Fitting an antibody to a charged face of rubredoxin

This site on a rubredoxin from Euryarchaeota mixes acidic and basic side chains with exposed hydrophobic ones and backbone groups available for hydrogen bonding. A binder has to cover the greasy patches while giving a partner to each polar group it shields from water. Here the binder is an antibody Fv, made of a heavy-chain and a light-chain variable domain. Every structure and binding effect below is a computed prediction, and nothing has been measured.

The target sequence is: MVKAATTAKKGSVKKKTATAGKKSATAKKEGAALMRYKCRVCGYVYSPLRGEPHNGIPAGTPFEDLPETYLCPVCGFQGKGKVGKWGFDEWRPTRYVCSMCDYIYDEKRGEPHHGIKPGTKFEDLPEDYVCPVCATDPKIVLRYGNVVKQGFSPLYE

The starting antibody is: VH: QVQLVQSGAEVKKPGASVKVSCKASGYIFTDNYINWMRQAPGQGLEWMGWINAYNGDTKYADKFQGRVTFTLDTSISTAYMELSRLRSDDTAVYYCARSTKDTNKFLYWGQGTLVTVSS VL: DVVMTQSPLSLPVTLGQPASISCRSSQSLEDDERGILLHWYLQKPGQSPQLLIYGASFEASGVPDRFSGSGSGTDFTLKISRVEAEDVGVYYCMQALELPLTFGQGTKLEIK

The predicted pose of the binder on its target:
């Protein structure tokens, strides 16, 4: 007896539906909206989470929502000129730190001794990847096991 | 195994300088910061500053600005702390410790170097 | 500078009894991206400090599970559920949010 699930569908869940999905649409949009941007000239990092309240930009303001007259606050102070939004690039971490022992996976370096070529993104590491330093410490392994990918944090430098 | 090994104890007169070394092993030296703390006899811990082993950038606590210098020799994975114009109240055990910038936790410490400043 | 205040500064405890140490900061130690930047160290007699708790509540490698940390904002606590002789020493909290990194005054734990 297949439901009519058919469901009628729709109805039964009157609520929901659906939207979306997967991760909640809100979470996905907030993730994208919270992307950091780095000034090419001076290295200042705009963080949407922090905003620039002293410049009238509240916390939570995505870079894309900044006015077109926005200028890098550090370049002007350092005498490096007026750098607008055009001078910023989307920035993502390329170094990841083991929460247990502070070992750093550096994408530029890779782990050639473990068959991981320089340039390999952290997200592309095998699912059975473990912190190579913790793996050689019996005090860590005996008590906690190996530190897997979820035990690493991105470095927001 | 991560290890930080410091140079031996020193006895100095007021007005002299001292240079303490901290040799690191068991990790990629240029990945991390080296911090310096001191502890006067019977007293608490005091952060003196740090050096970024990747690029040599330093930060000194205001109390030590102008008297302390941190340097590196990356070819031998060693950090140095030099304190000048020593006074008797600089008598302390000096420690190095490794950190990363994200948490600034000190998981690994050197064994300490006693510097005694007496006339 | 962030001021860190510990209490008590001296803590005599009977073996097997619980102990509790308080640490208060002059400003919140919470960071949106890095979590809670408060760490605890134990310095046993004649030794270098050792990390006990990081991020207010996470036990460092090799730390017995009788040690626990809690707190948020400006108020933090280190607890020892049953004090053992090897727990003697001076306990320090440290804020790791802003430079200069600053320690509490220390709490000397002794067996009475």
């Amino acid at each position: 007896m297949v439901k009519a699930a058919t469901t009628a569908k729709k109805g039964s869940v009157k609520k929901k539906t659906a939207t979306a999905g997967k991760k909640s649409a809100t979470a996905k949009k907030e993730g994208a909206a919270l992307m950091r941007y780095k000034c090419r000239v001076c290295g200042y990092v705009y963080s949407p989470l922090r905003g620039e309240p002293h410049n009238g930009i509240p916390a939570g303001t995505p870079f894309e929502d900044l006015p077109e007259t926005y200028l890098c606050p550090v370049c002007g102070f350092q005498g490096k000129g007026k750098v607008g939004k055009w001078g910023f690039d989307e920035w993502r971490p390329t170094r990841y730190v083991c929460s247990m022992c502070d070992y750093i996976y550096d994408e530029k370096r890779g782990e050639p001794h473990h068959g991981i070529k320089p340039g390999t993104k952290f997200e592309d590491l095998p699912e059975d990847y473990v912190c190579p330093v913790c793996a050689t410490d019996p005090k860590i392994v005996l008590r906690y096991g190996n530190v897997v990918k979820q035990g690493f944090s991105p470095l927001y430098e | 195994q991560v290890q930080l090994v410091q140079s031996g104890a020193e006895v100095k007169k007021p007005g002299a300088s001292v240079k303490v070394s901290c040799k690191a092993s068991g990790y990629i030296f240029t990945d991390n910061y080296i911090n310096w703390m001191r502890q006067a006899p019977g007293q608490g811990l005091e952060w003196m500053g740090w050096i970024n082993a990747y690029n040599g950038d330093t930060k000194y606590a205001d109390k030590f600005q102008g008297r302390v210098t941190f340097t590196l020799d990356t070819s031998i994975s060693t950090a140095y702390m030099e304190l000048s114009r020593l006074r008797s109240d600089d008598t302390a055990v000096y420690y190095c410790a490794r950190s990363t910038k994200d948490t600034n936790k000190f998981l690994y410490w050197g064994q300490g170097t006693l510097v005694t400043v007496s006339s | 500078d962030v001021v860190m205040t510990q209490s008590p500064l001296s803590l005599p405890v009977t073996l097997g009894q619980p102990a509790s140490i308080s640490c208060r900061s002059s400003q919140s130690l919470e960071d949106d991206e890095r979590g809670i930047l408060l760490h605890w160290y134990l310095q046993k007699p004649g030794q270098s400090p050792q990390l006990l708790i990081y991020g207010a509540s996470f036990e460092a490698s090799g730390v017995p599970d009788r040690f626990s940390g809690s707190g948020s904002g400006t108020d933090f606590t280190l607890k020892i559920s049953r004090v053992e002789a090897e727990d003697v020493g001076v306990y320090y909290c440290m804020q790791a949010l802003e430079l200069p990194l600053t320690f509490g005054q220390g709490t000397k734990l002794e067996i009475k």

Numbering runs sequentially along each chain, without an antibody numbering scheme. Each round compares a variant with the incumbent, the best design so far.

Round 1 swaps heavy-chain Asp31 to Glu in CDR-H1. The aspartate forms a salt bridge with target Arg109, rests against target Ile104 and hydrogen-bonds through its backbone to target Arg95. The result is a large predicted loss. The variant has no reliable binding pose, so its contacts cannot be read. Because the charge is unchanged, the longer side chain probably fits these surroundings poorly.

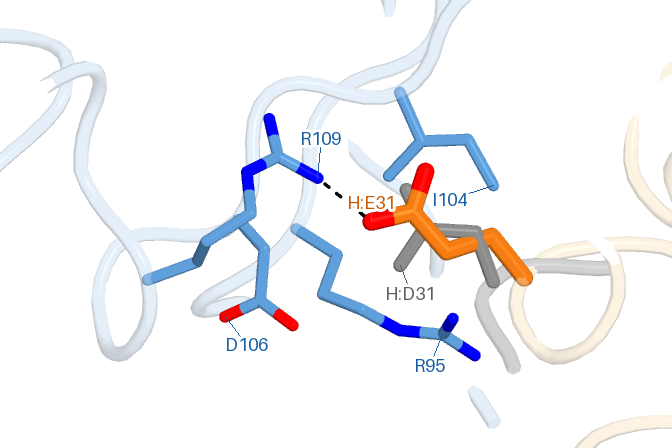
Heavy-chain Asp31 (gray) to Glu (orange), with target Arg95, Ile104, Asp106 and Arg109 (blue). In every panel, a dashed line is a polar contact in that particular model; the text follows the consensus of the predictions, so the two can differ.

Round 2 changes light-chain Glu59 to Gln in CDR-L2, where the glutamate only grazes target Tyr144. Predicted affinity is about the same, and the incumbent stays. Glutamine makes the same faint contact, suggesting that this charge matters little.

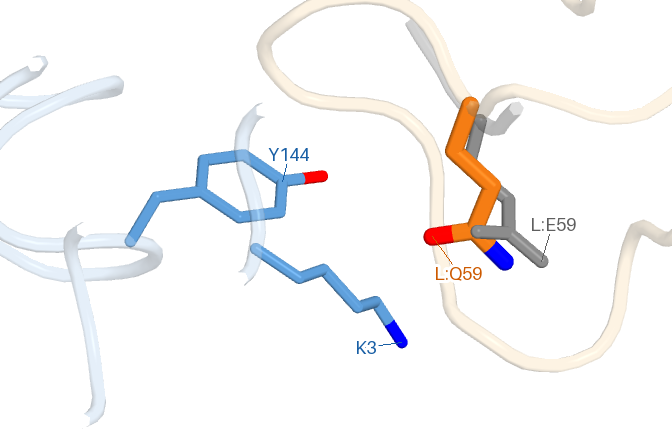
Light-chain Glu59 to Gln, with target Lys3 and Tyr144.

Round 3 makes two swaps in CDR-H3, heavy-chain Thr100 to Arg and Phe106 to Leu. The threonine lies against target Val97 and Asp102, while the phenylalanine has no lasting target contact. The pair scores far below the incumbent, and the antibody cannot be placed with confidence. Arginine may be too bulky for the threonine's space, or losing the ring may unsettle the loop.

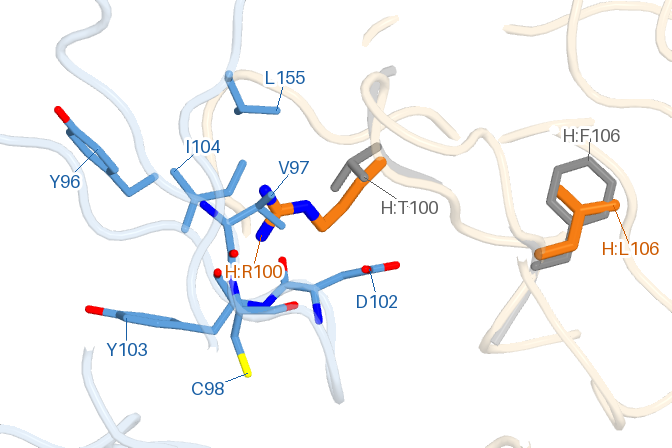
Heavy-chain Thr100 to Arg and Phe106 to Leu, overlaid on the incumbent's pose, with target Val97 and Asp102.

Round 4 combines heavy-chain Asn55 to Ser and Thr100 to Arg with light-chain Phe58 to Asp and Glu59 to Gln. Neither newly varied residue, Asn55 in CDR-H2 or Phe58 in CDR-L2, consistently touches the target. Predicted affinity is far lower, with no dependable pose. The arginine shared with round 3 is the natural suspect, although it is not tested alone.

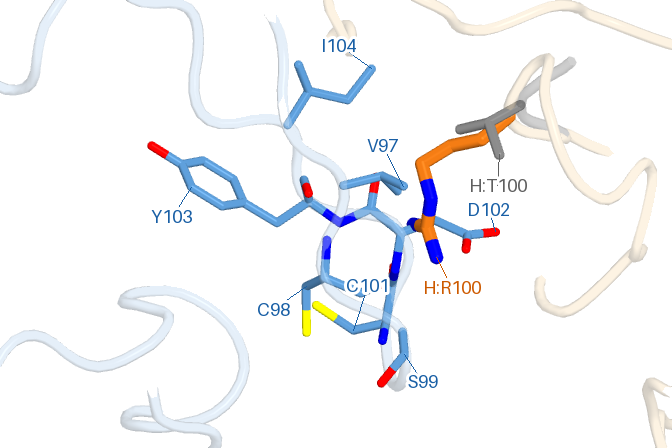
Heavy-chain Thr100 to Arg, overlaid on the incumbent's pose, with target Val97, Cys101 and Asp102.

Round 5 swaps heavy-chain Lys105 to His in CDR-H3, where the lysine forms a salt bridge with target Asp102. This is expected to hurt badly, and the pose becomes uncertain. Histidine is shorter and mostly uncharged at neutral pH, so it probably cannot sustain that ion pair.

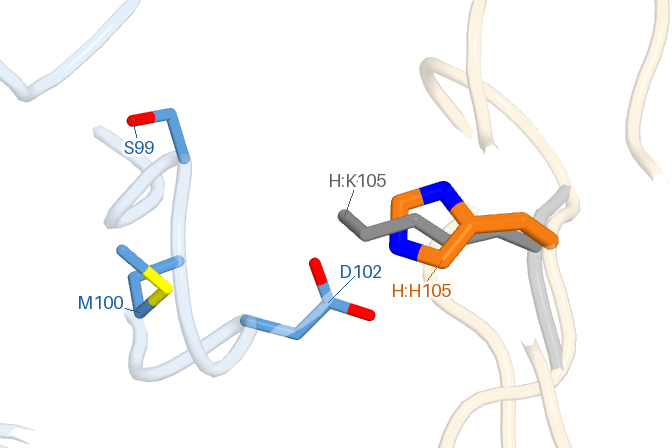
Heavy-chain Lys105 to His, overlaid on the incumbent's pose, with target Ser99 and Asp102.

Round 6 pairs heavy-chain Asn32 to Ile in CDR-H1 with light-chain Glu33 to Asn in CDR-L1. The asparagine brushes target Asp102 and Ile104. The glutamate pairs with target Arg36, hydrogen-bonds to target Ser47 and leans on target Leu49. The modelled interface deteriorates sharply, leaving no credible pose. Removing the well-connected glutamate is the likelier cause, but the branched isoleucine could contribute.

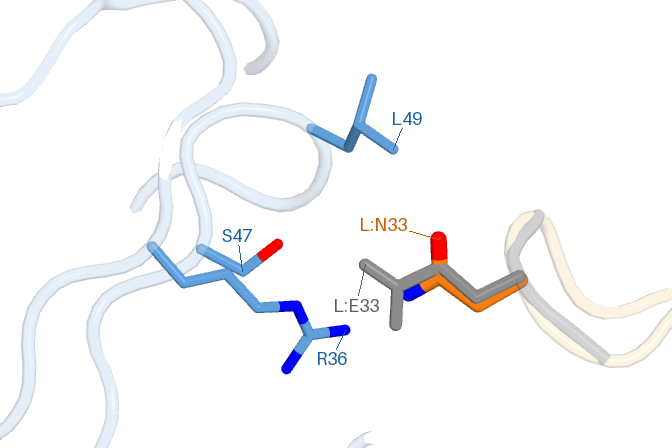
Light-chain Glu33 to Asn, overlaid on the incumbent's pose, with target Arg36, Ser47 and Leu49.

Round 7 tries heavy-chain Asp31 to Tyr, replacing the partner of target Arg109. A large predicted loss follows, without a trustworthy pose. A bulky neutral ring cannot make the salt bridge and may also crowd the site.

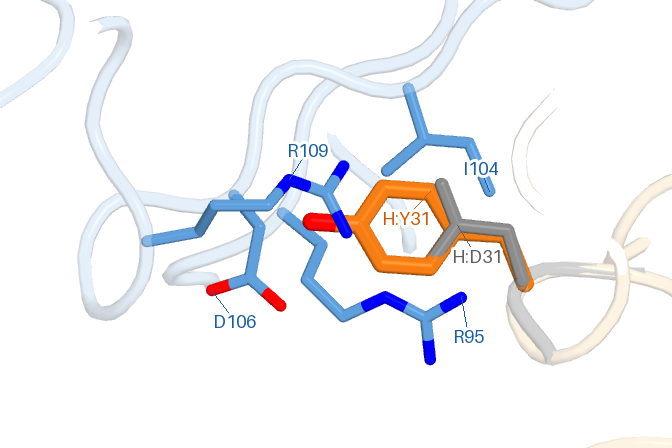
Heavy-chain Asp31 to Tyr, overlaid on the incumbent's pose, with target Ile104 and Arg109.

Round 8 joins heavy-chain Asp31 to Glu with Asn32 to Phe, changing two neighbours beside target Ile104. The variant scores about level with the incumbent and is not kept. Glu31 retains the contacts with target Arg109 and Ile104, but loses the backbone bond to target Arg95 and sits near the like charge of target Asp106. Phe32 presses against target Asp102 and Ile104, and new contacts appear elsewhere, including with target Met1. Since Glu31 alone is so costly, the phenylalanine appears to compensate, perhaps through its packing.

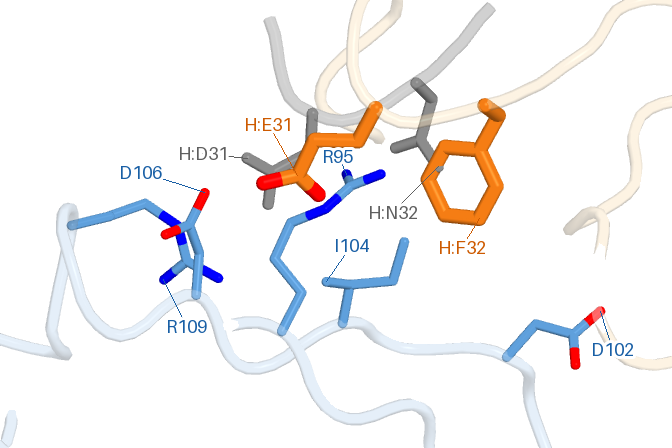
Heavy-chain Asp31 to Glu and Asn32 to Phe, with target Asp102, Ile104, Asp106 and Arg109.

Round 9 swaps heavy-chain Asp31 to Phe and Lys105 to Ser, the respective partners of target Arg109 and Asp102. Predicted affinity is much lower, and no clear pose emerges. Neither replacement can form a salt bridge, which plausibly explains the loss, though their shares cannot be separated.

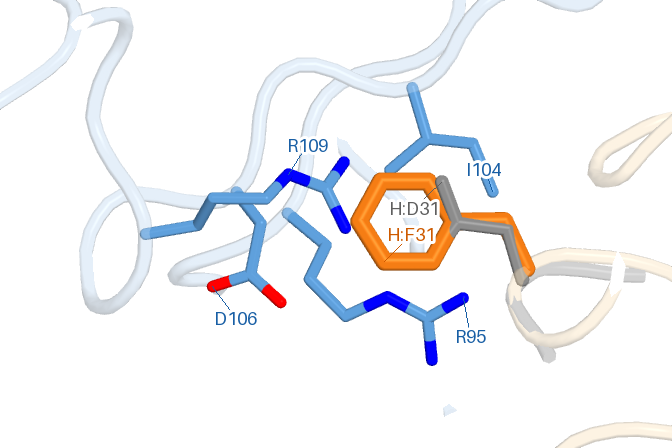
Heavy-chain Asp31 to Phe, overlaid on the incumbent's pose, with target Ile104 and Arg109.

Round 10 changes light-chain Phe58 to Asp and Ser61 to Arg in CDR-L2. Only the serine has a steady contact, with target Ile140. The pair brings a predicted gain and becomes the incumbent. Arg61 lies against both target Met100 and Ile140, and the backbone of light-chain Gly62 gains a hydrogen bond to target Tyr144. Asp58 finds no regular partner, so packing by arginine's long side chain is the likelier source, though neither swap is isolated.

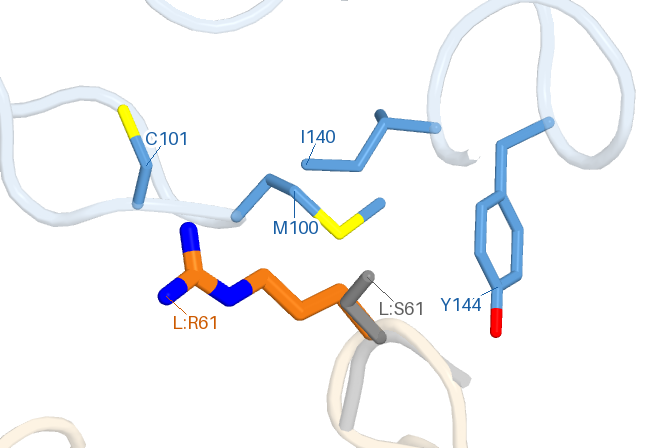
Light-chain Ser61 to Arg, with target Met100, Ile140 and Tyr144.

Round 11 swaps heavy-chain Asn32 to His, where the asparagine skims target Asp102 and Ile104. The modelled interface improves, and the swap is carried forward. Histidine hydrogen-bonds to the backbone of target Asp102 and rests on target Ile104. A ring seems to fill this spot better, enough to outweigh a lost salt bridge between light-chain Asp65 and target Arg143.

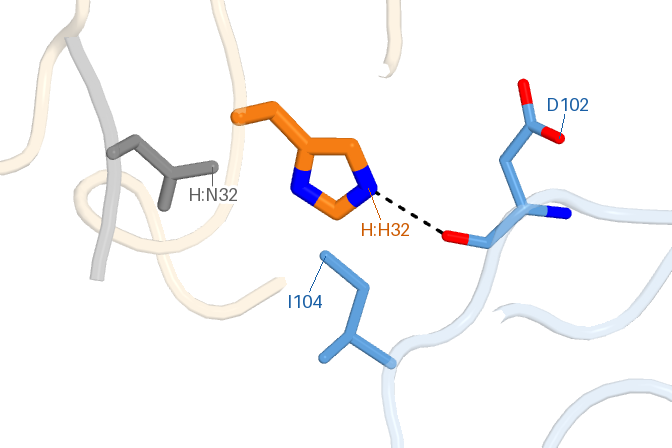
Heavy-chain Asn32 to His, with target Asp102 and Ile104.

Round 12 tries light-chain Gly55 to Gln, at a CDR-L2 position with no stable target contact. Predicted affinity is essentially unchanged, so glycine stays. The pose shifts and light-chain Asp65 regains its salt bridge, but the glutamine itself does not engage the target, which may be why it adds nothing.

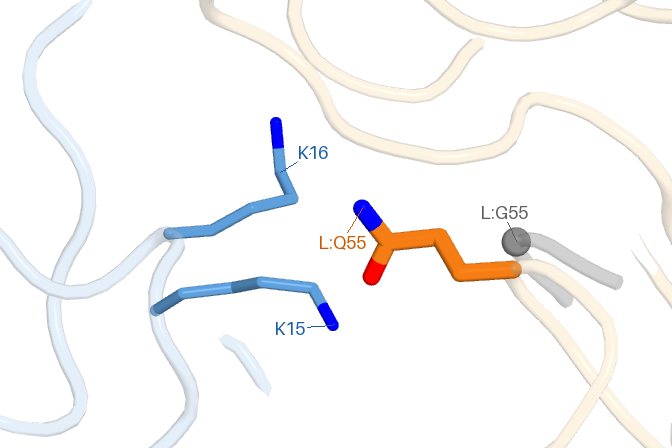
Light-chain Gly55 to Gln, with target Lys15 and Lys16.

Round 13 combines heavy-chain Asp31 to Gln with Lys101 to Tyr. The aspartate still pairs with target Arg109, now with target Asp106 close by, while the CDR-H3 lysine just reaches target Leu155. The variant scores far below the incumbent, with its pose unresolved. Losing the negative charge at position 31 is a likely factor, although the tyrosine may also interfere.

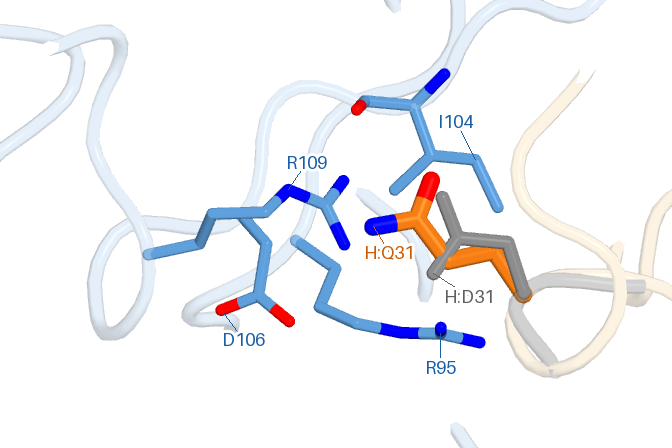
Heavy-chain Asp31 to Gln, overlaid on the incumbent's pose, with target Asp106 and Arg109.

Round 14 swaps heavy-chain His32 to Phe and Asn104 to Arg, along with light-chain Asp32 to Ala and Arg34 to Ile. The histidine contacts target Asp102 and Ile104, and the CDR-L1 aspartate grazes target Leu49 and Arg50. The other two have no persistent contact. Together the swaps are expected to help, and all four enter the incumbent.

In a shifted pose, heavy-chain Phe32 gives up histidine's hydrogen bond but packs against both target residues. Light-chain Ala32 settles against target Leu49 and Arg50, light-chain Ile34 brushes that arginine, and light-chain Asp31 forms a salt bridge with it. Heavy-chain Arg104 has no steady partner. Heavy-chain Asp102 gains a hydrogen bond to the backbone of target Tyr156, while heavy-chain Asp31 loses its bond to target Arg95. A closer fit of CDR-L1 is a plausible explanation, but no single swap can take the credit.

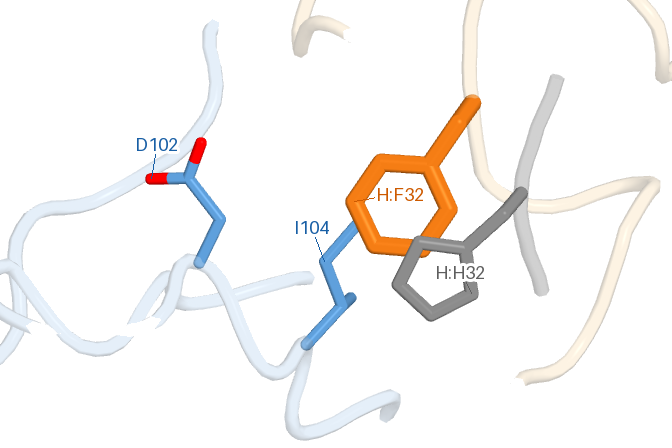
Heavy-chain His32 to Phe, with target Asp102 and Ile104.

Round 15 changes heavy-chain Lys105 to Tyr. The lysine pairs with target Asp102 and now also hydrogen-bonds to the backbone of target Ser99. Predicted affinity is lower, so lysine stays. The pose moves, with tyrosine touching and hydrogen-bonding to target Asp102 and heavy-chain Arg98 taking over the salt bridge. This arrangement apparently replaces the lysine only in part.

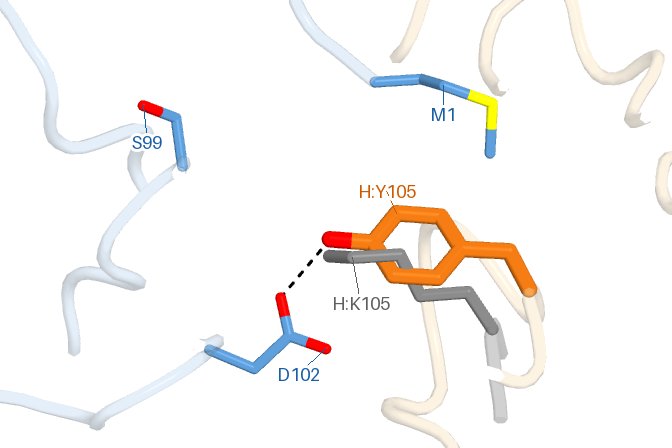
Heavy-chain Lys105 to Tyr, with target Met1, Ser99 and Asp102.

Round 16 pairs heavy-chain Phe32 to Trp with light-chain Asp58 to Gln. The phenylalanine covers target Asp102 and Ile104, while the aspartate has no regular contact. The outcome is a predicted loss, and neither swap is kept. Tryptophan touches the same residues and glutamine stays unengaged, but hydrogen bonds vanish between heavy-chain Arg98 and target Cys101, and between light-chain Glu33 and target Tyr156. The larger ring may nudge the interface out of alignment.

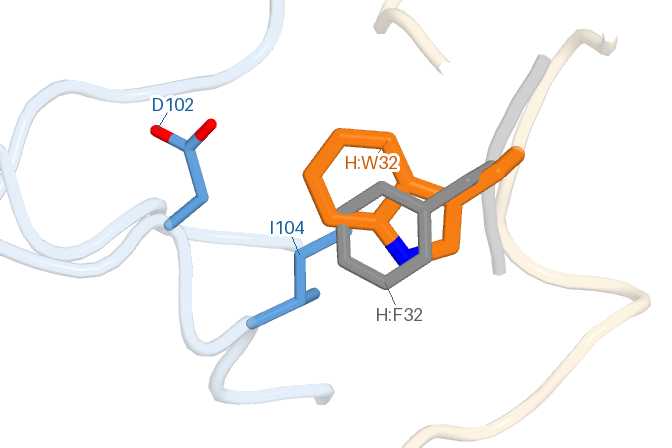
Heavy-chain Phe32 to Trp, with target Asp102 and Ile104.

The best design overall comes from round 14, with a confidently modelled interface and predicted affinity far above the start. It carries heavy-chain Phe32 and Arg104, and light-chain Ala32, Ile34, Asp58 and Arg61.

Its sequence is: VH: QVQLVQSGAEVKKPGASVKVSCKASGYIFTDFYINWMRQAPGQGLEWMGWINAYNGDTKYADKFQGRVTFTLDTSISTAYMELSRLRSDDTAVYYCARSTKDTRKFLYWGQGTLVTVSS VL: DVVMTQSPLSLPVTLGQPASISCRSSQSLEDAEIGILLHWYLQKPGQSPQLLIYGASDEARGVPDRFSGSGSGTDFTLKISRVEAEDVGVYYCMQALELPLTFGQGTKLEIK

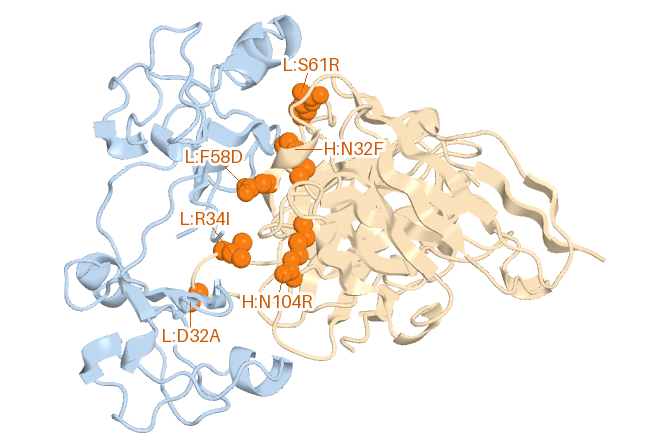
The final complex, with the target pale blue, the antibody pale orange and side chains that differ from the start as orange spheres.

Against this target, the predictions favor matched charges: heavy-chain Asp31 facing target Arg109, heavy-chain Lys105 facing target Asp102 and, on less direct evidence, light-chain Glu33 facing target Arg36. Heavy-chain Arg98 and light-chain Tyr54, never varied, add hydrogen bonds to the target backbone at Cys101 and Ser99.

Around these anchors, the predictions favor a medium-sized ring, histidine or phenylalanine, at heavy-chain position 32 over target Ile104. Combined swaps also point to a compact residue at heavy-chain 100 beside target Val97, a long side chain at light-chain 61 across target Met100 and Ile140, and a small neutral one at light-chain 32 beside target Leu49 and Arg50. They argue against neutralizing the charged anchors, against lengthening heavy-chain Asp31 on its own and, more tentatively, against arginine at heavy-chain 100 or tryptophan at heavy-chain 32.